Engineer: The target is the toxin YoeB from Enterobacterales: MPFSFDDAAARQNWEKGKSLSVPPAGMRKYHDWRRYVLGGRTPADAARLTGDMNYEQLRGNGNLYSVRLTQQHRVLFSVEGMTVKVLEIGGHY

The starting antibody Fv, with heavy (HC) and light (LC) chains each numbered sequentially, is: VH: EVQLVQSGGDLVQPGGSLRLSCAVSGFTVDDYKMTWVRQAPGRGLEWVSLILLIGYSLYADSVKGRFTISRDNSKNTLYLQMNSLRVEDTAVYYCARDYRSPSSKENHEYWGQGTLVTVSS VL: DIQMTQSPSALSASVGDRVTITCQASQDIDDDLNWYQQKPGKAPKLLIYDATSLQTGVPSRFSGGGSGTDFTFTISSLQPEDIATYYCHQDHTPIHTFGQGTKVELK

Folding the sequences together gives this model.
């Protein structure tokens, strides 16, 4: 069963300028990563296929992960069952 | 002008509950990451909780399952609901705005004045 | 959780002295290390973020260094108003941690 993607709230925050602005090249990486996940790849495999995303598991409350869109721009997400829930686009912790 | 004004500290018995408030002005509470940090008397700082812009909440292991961070946009207020309180929860509790902007030099962290919670028989 | 270990726990120094405090992280945290000052009865104040960046309005006698796991905080010439407890803090992960603090006192 492929992963689903829940990123509507995080994208709305990014579109409204509430998150750090991400350059077009970084957003192309985001969309490529998202496309791979929706195409049936795990978030980790999708990050590897997109390239240069520095996929990382973050320890703490819940099952948290990050990928990088640029050197300064990250995506924070959780994996909840078969859903990638995007918590923040372009953020720094 | 940015301000964080805290209230709700009290003396409570172990097993009791208390809700701390952090009324903010000069910004909208759901536009920033907000945190709670506590400090037991004579001790160091301890991070307690964080709420992200989308409302996702994170907790220190010591309070997970007992404390809930939340916000009310209509009152522009951050809350910390504390249940099943223990003596070791005795501390001054601070709220803070945790914010960075990569295209701006406004990397200011703003703190509330602190409020004392005492958990004692 | 990432453990943050400060050294020393306390120090005494004279006005004009150079003061150095160290902080060690239990894992590589890149430059995601911040330094706070706290005076008695007051909320903490951010002095340095991202290991070396001085917060606006902070005097230039304060500085930070290091990356990875080993970090330093320096006051080049201690002033009476610098008497406080200093904390390192990591925000490499969404779960933050503070060091135990270093109390700086006048000799």

Analyst: Every structure and binding outcome here comes from computation, not experiment.

Engineer: Does the variant with HC I54L, HC Y56V and LC P94V bind more tightly or more loosely than the starting reference?

Analyst: More loosely, by prediction. In CDR-H2, L54 trades target A9 for A10 and V56 trades L64 for L76, while in CDR-L3, V94 loses L76. HC K33 also loses its salt bridge to target E88. That may matter, but no single change can be blamed.

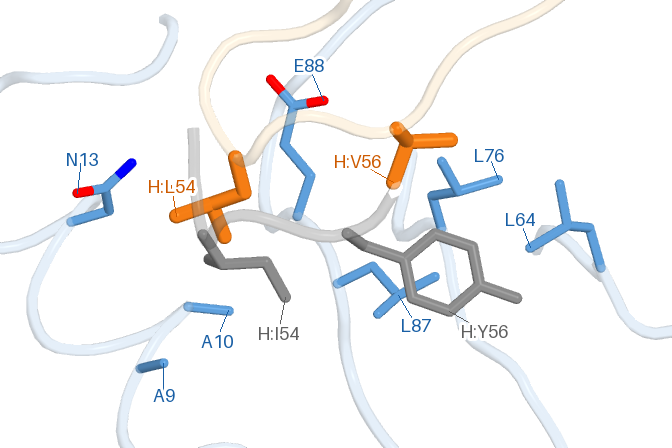
HC I54L and Y56V near target A9, A10, L64, L76 and L87, with old side chains gray, new ones orange and target residues blue. Here and below, any dashes link polar atoms that lie close in one sampled model; some don't hold up in repeat predictions, and the text doesn't count them.

Engineer: Would HC L52V with LC D91E bind less well than the reference?

Analyst: Yes, far less well in the prediction. HC L52, in CDR-H2, rests against target L87, and LC D91, in CDR-L3, against Y93. The variant has no reliable pose, so contacts cannot explain the drop.

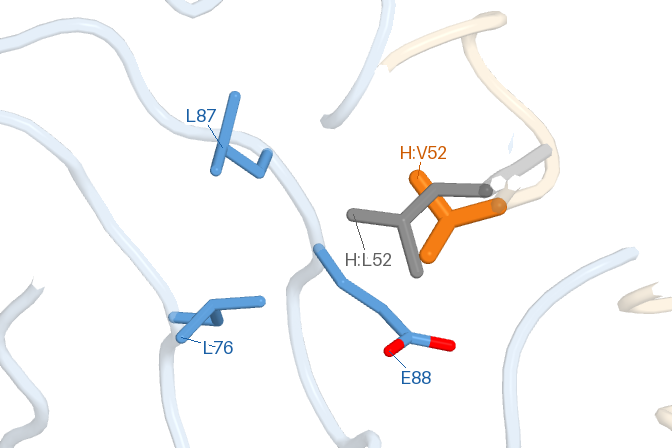
HC L52V with target L76, L87 and E88.

Engineer: Does LC D50W still hold the target as well?

Analyst: Yes, about as well, as modelled. The CDR-L2 aspartate only grazes target H92, whereas tryptophan packs against it and forms a hydrogen bond. The extra contact brings no clear benefit, so the reference stays.

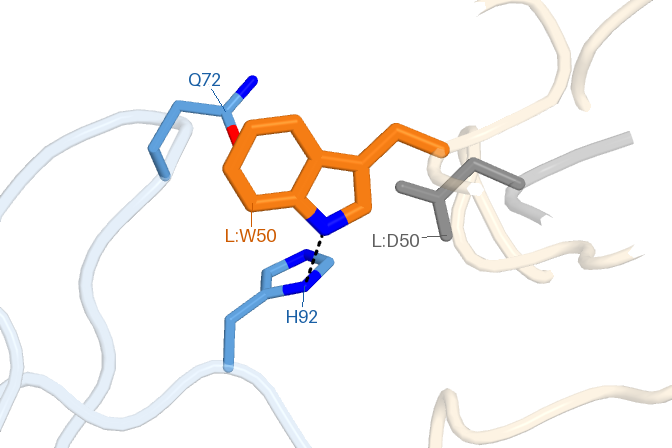
LC D50W with target Q72 and H92.

Engineer: Does HC R100Y improve binding?

Analyst: No, predicted binding is on a par. This CDR-H3 position swaps contact with target H92 for contact with L20, apparently an even trade.

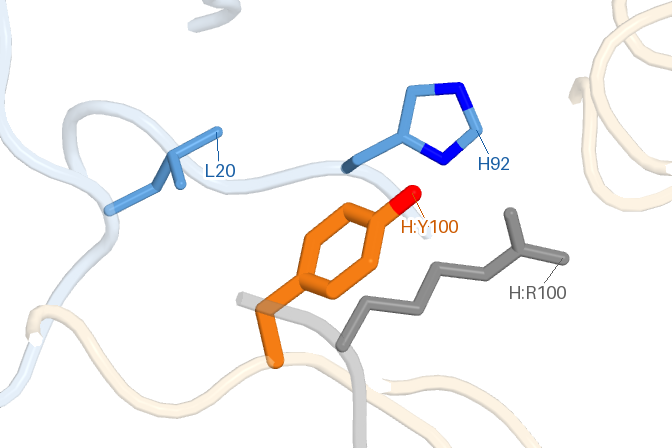
HC R100Y with target L20 and H92.

Engineer: Is HC Y59L tighter or looser?

Analyst: Neither; it is expected to bind about as well. This CDR-H2 position loses its backbone hydrogen bond to target N61, while neighboring HC L58 picks up L64. That bond seems dispensable.

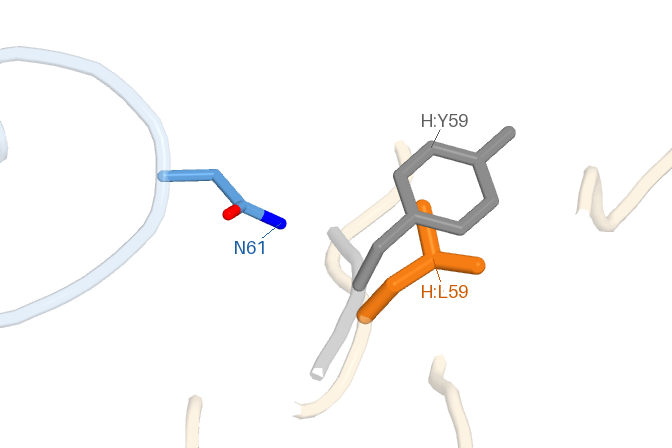
HC Y59L with target N61.

Engineer: Would HC S103R, LC D50W and LC D91S together bind less well?

Analyst: No, they are predicted to bind better, and this becomes the reference. In CDR-H3, R103 reaches target S21, where serine had no steady contact. LC S91 keeps the packing on Y93, and W50 only brushes L20 and Y93. D50W alone made little difference, so the gain probably involves the other changes or the combination.

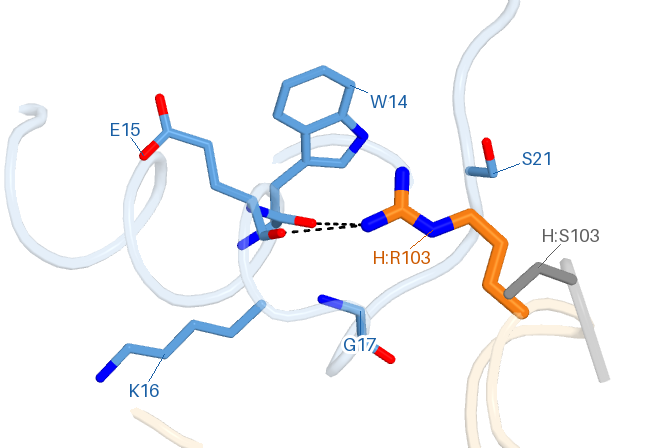
HC S103R near target G17 and S21, with the old binder laid onto the new pose.

Engineer: Does HC I54W with LC D31Y hold on as well as this reference?

Analyst: No, it is modelled as holding less well. W54 keeps target A9 and L87, adding N13 and a hydrogen bond to the L87 backbone. LC position 31, in CDR-L1, has no steady contact either way. The contacts do not explain the decline.

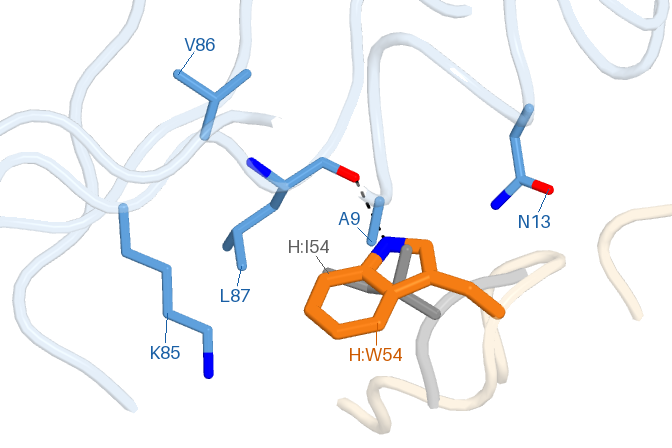
HC I54W with target A9, N13 and L87.

Engineer: Does HC Y59N improve on the reference?

Analyst: No, computed binding is about level. Neither tyrosine nor asparagine steadily touches the target here, which fits the earlier tolerance of leucine.

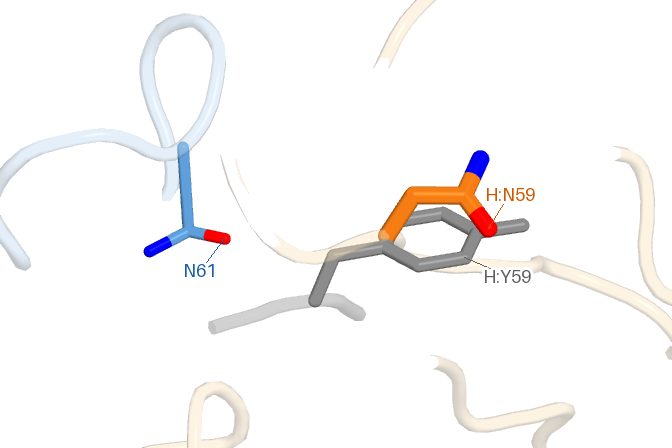
HC Y59N with target N61.

Engineer: Does LC H92Y bind more tightly or more loosely?

Analyst: More tightly, by prediction, and it is carried forward. The CDR-L3 histidine merely skims target R68 and R74. Tyrosine packs against E56 and R74 and hydrogen-bonds to E56, so its longer reach and hydroxyl plausibly suit this charged patch. HC Y99 also gains a hydrogen bond to the target Y93 backbone.

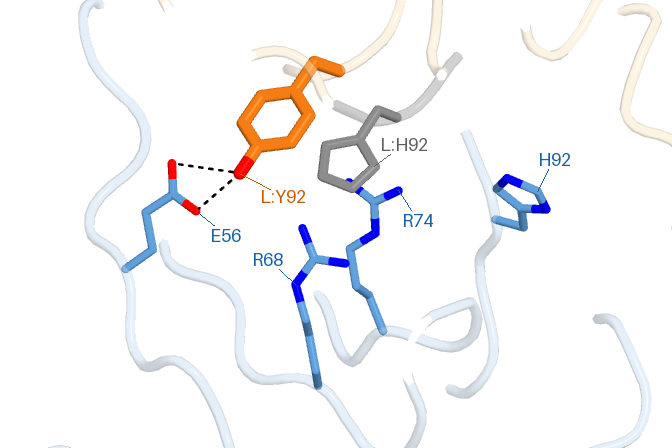
LC H92Y with target E56, R68 and R74.

Engineer: Would LC D30N, P94S and I95P weaken binding?

Analyst: Yes, greatly, in the prediction. In CDR-L1, N30 exchanges a salt bridge with target R68 for hydrogen bonds to Q71. S94 gives up proline's packing on target L58, L64 and L76, and position 95 loses an already faint contact. Losing the charge pair or the hydrophobic cover could each be costly.

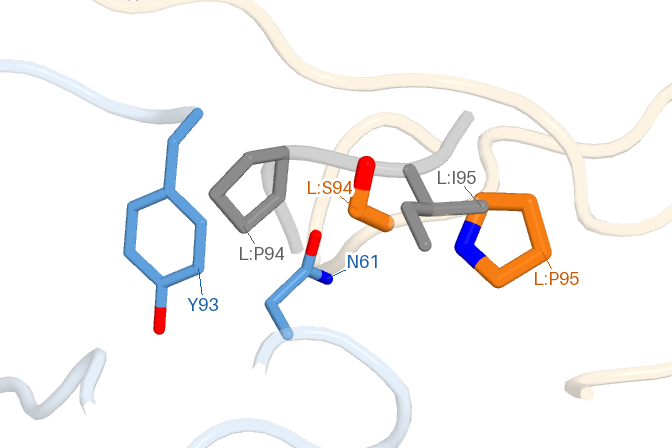
LC P94S and I95P near target N61 and Y93, with the old binder laid onto the new pose.

Engineer: Does HC I54F with LC D31N hold on as well?

Analyst: No, its predicted hold is far weaker. In the reference, HC I54 packs on target A9 and L87, and LC D31 now hydrogen-bonds to target H92. No dependable pose emerges for the variant, leaving the cause open.

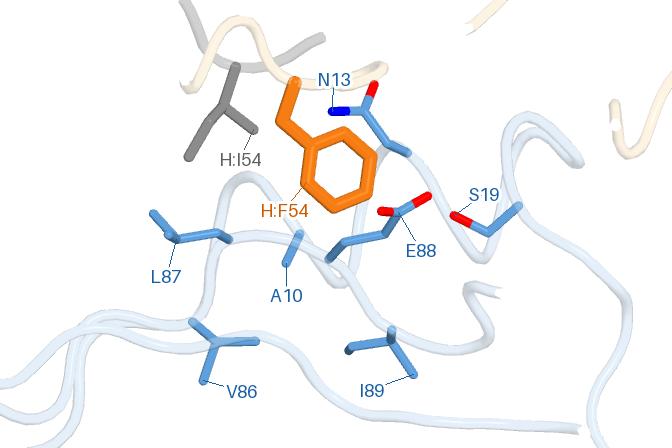
HC I54F with target A10, N13 and L87.

Engineer: Does HC L52Q improve binding?

Analyst: No, predicted binding declines sharply, again without a trustworthy pose. This lone change replaces the leucine against target L87 with a polar amide. Together with the variant containing the shorter valine, it suggests that both leucine's hydrophobicity and its shape matter.

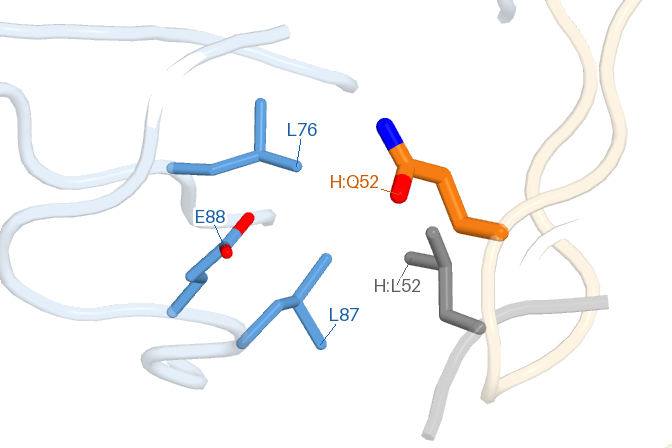
HC L52Q with target L76, L87 and E88.

Engineer: Is LC D30L with LC Y92P tighter or looser?

Analyst: Much looser, as modelled. L30 still touches target R68 but cannot pair with its charge. P92 loses the hydrogen bond and packing at E56 and hardly reaches R74. Both changes remove polar partners from this charged patch, which likely explains the drop.

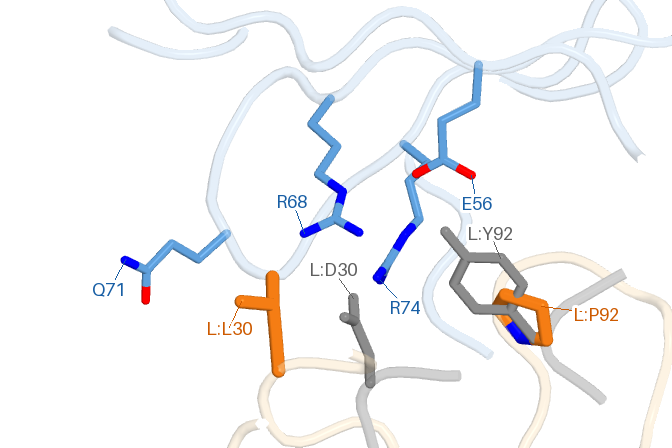
LC Y92P and D30L with target E56, R68 and R74.

Engineer: Would HC K33G, HC I54T and LC W50D bind less well?

Analyst: Yes, a large loss is predicted. Glycine removes the CDR-H1 salt bridge to target E88, and LC D50 touches Y93 instead of target H92. T54 keeps A9 and L87 and adds a hydrogen bond to the L87 backbone. The missing bridge is a plausible cause, though it is not isolated.

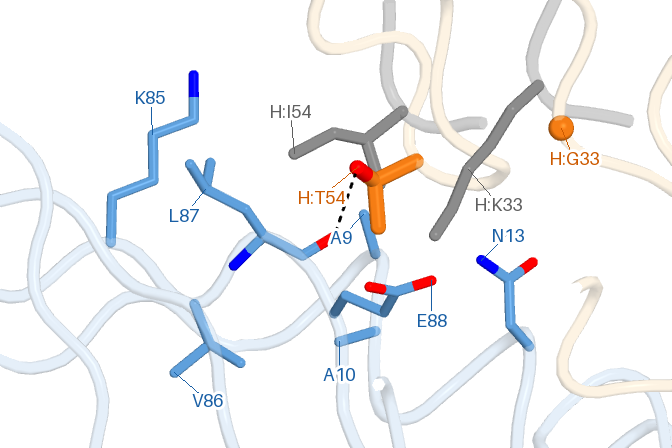
HC I54T and K33G with target A9, L87 and E88.

Engineer: Does the variant with HC L53F, HC I54L and LC S91Q keep its hold?

Analyst: No, it is expected to hold far less well. The pose shifts: F53 in CDR-H2 leaves target K18 for N13, L54 moves from A9 to A10, and Q91 adds contacts with target H92 and Y93. Meanwhile HC K33 loses its bridge to E88 and HC L52 loses L87, which may outweigh the new contacts.

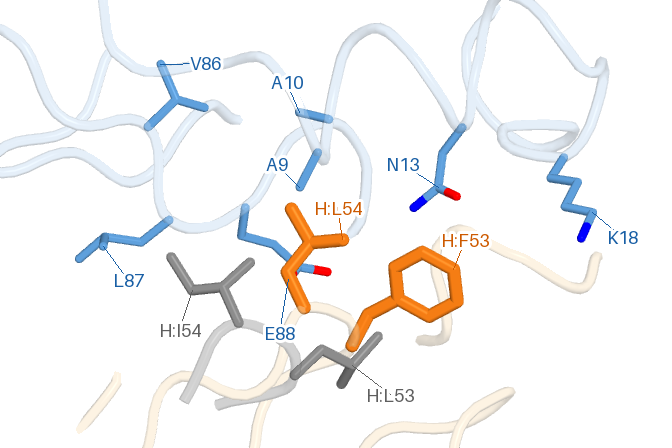
HC I54L and L53F with target A9, A10, N13, K18 and L87.

Engineer: Does HC K33R with HC L58F improve binding?

Analyst: Yes, predicted binding improves, and both changes are kept. R33 preserves the salt bridge to target E88 and also packs on Y93. In CDR-H2, F58 settles against target L64, which leucine only grazed, although HC Y56 loses that contact. LC D30 gains a bridge to target R74. Either larger side chain could be responsible.

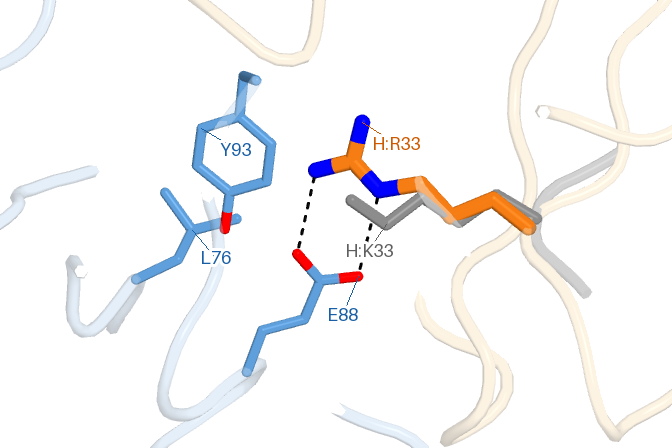
HC K33R with target L76, E88 and Y93.

Engineer: Which design is best overall?

Analyst: That last variant, which combines HC K33R, L58F and S103R with LC D50W, D91S and H92Y. It is predicted to bind far better than the start, with a confidently modelled interface: VH: EVQLVQSGGDLVQPGGSLRLSCAVSGFTVDDYRMTWVRQAPGRGLEWVSLILLIGYSFYADSVKGRFTISRDNSKNTLYLQMNSLRVEDTAVYYCARDYRSPRSKENHEYWGQGTLVTVSS VL: DIQMTQSPSALSASVGDRVTITCQASQDIDDDLNWYQQKPGKAPKLLIYWATSLQTGVPSRFSGGGSGTDFTFTISSLQPEDIATYYCHQSYTPIHTFGQGTKVELK

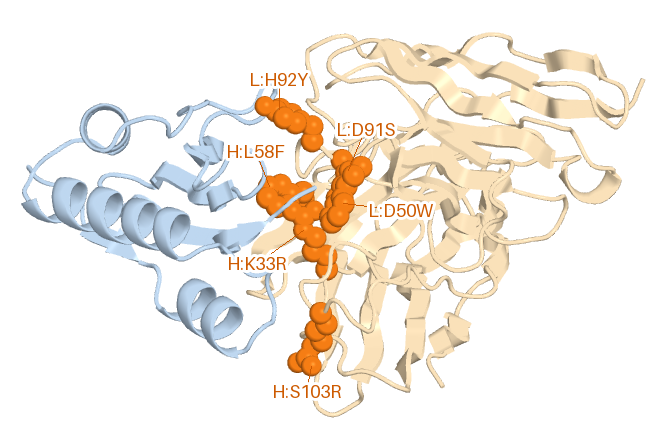
The final complex, with the target pale blue, the binder pale orange and side chains that differ from the start as orange spheres.

Engineer: What does this target want from a binder?

Analyst: The predictions favor hydrophobic packing flanked by matched charges. HC L52, I54 and Y56 cover target L87, while HC F58 and LC P94 cover L64, with the proline also reaching L76. A positive side chain at HC 33 pairs with target E88, and aspartates at HC 31, LC 30 and LC 32 meet K18, R68 and R74. Tyrosine at LC 92 offers E56 a hydrogen bond, and LC D31, W50 and S91 engage the target's terminal H92 and Y93. HC 59 tolerates the changes tried, as does HC 100.

The predictions disfavor shortening HC L52 or making it polar, and removing the charge at HC 33 or LC 30. Every variant replacing HC I54 or LC P94 also fares worse. Apart from L52Q, these warnings rest on combined changes. Added contacts alone are no guide, especially when they come at the cost of the established salt bridges and packing.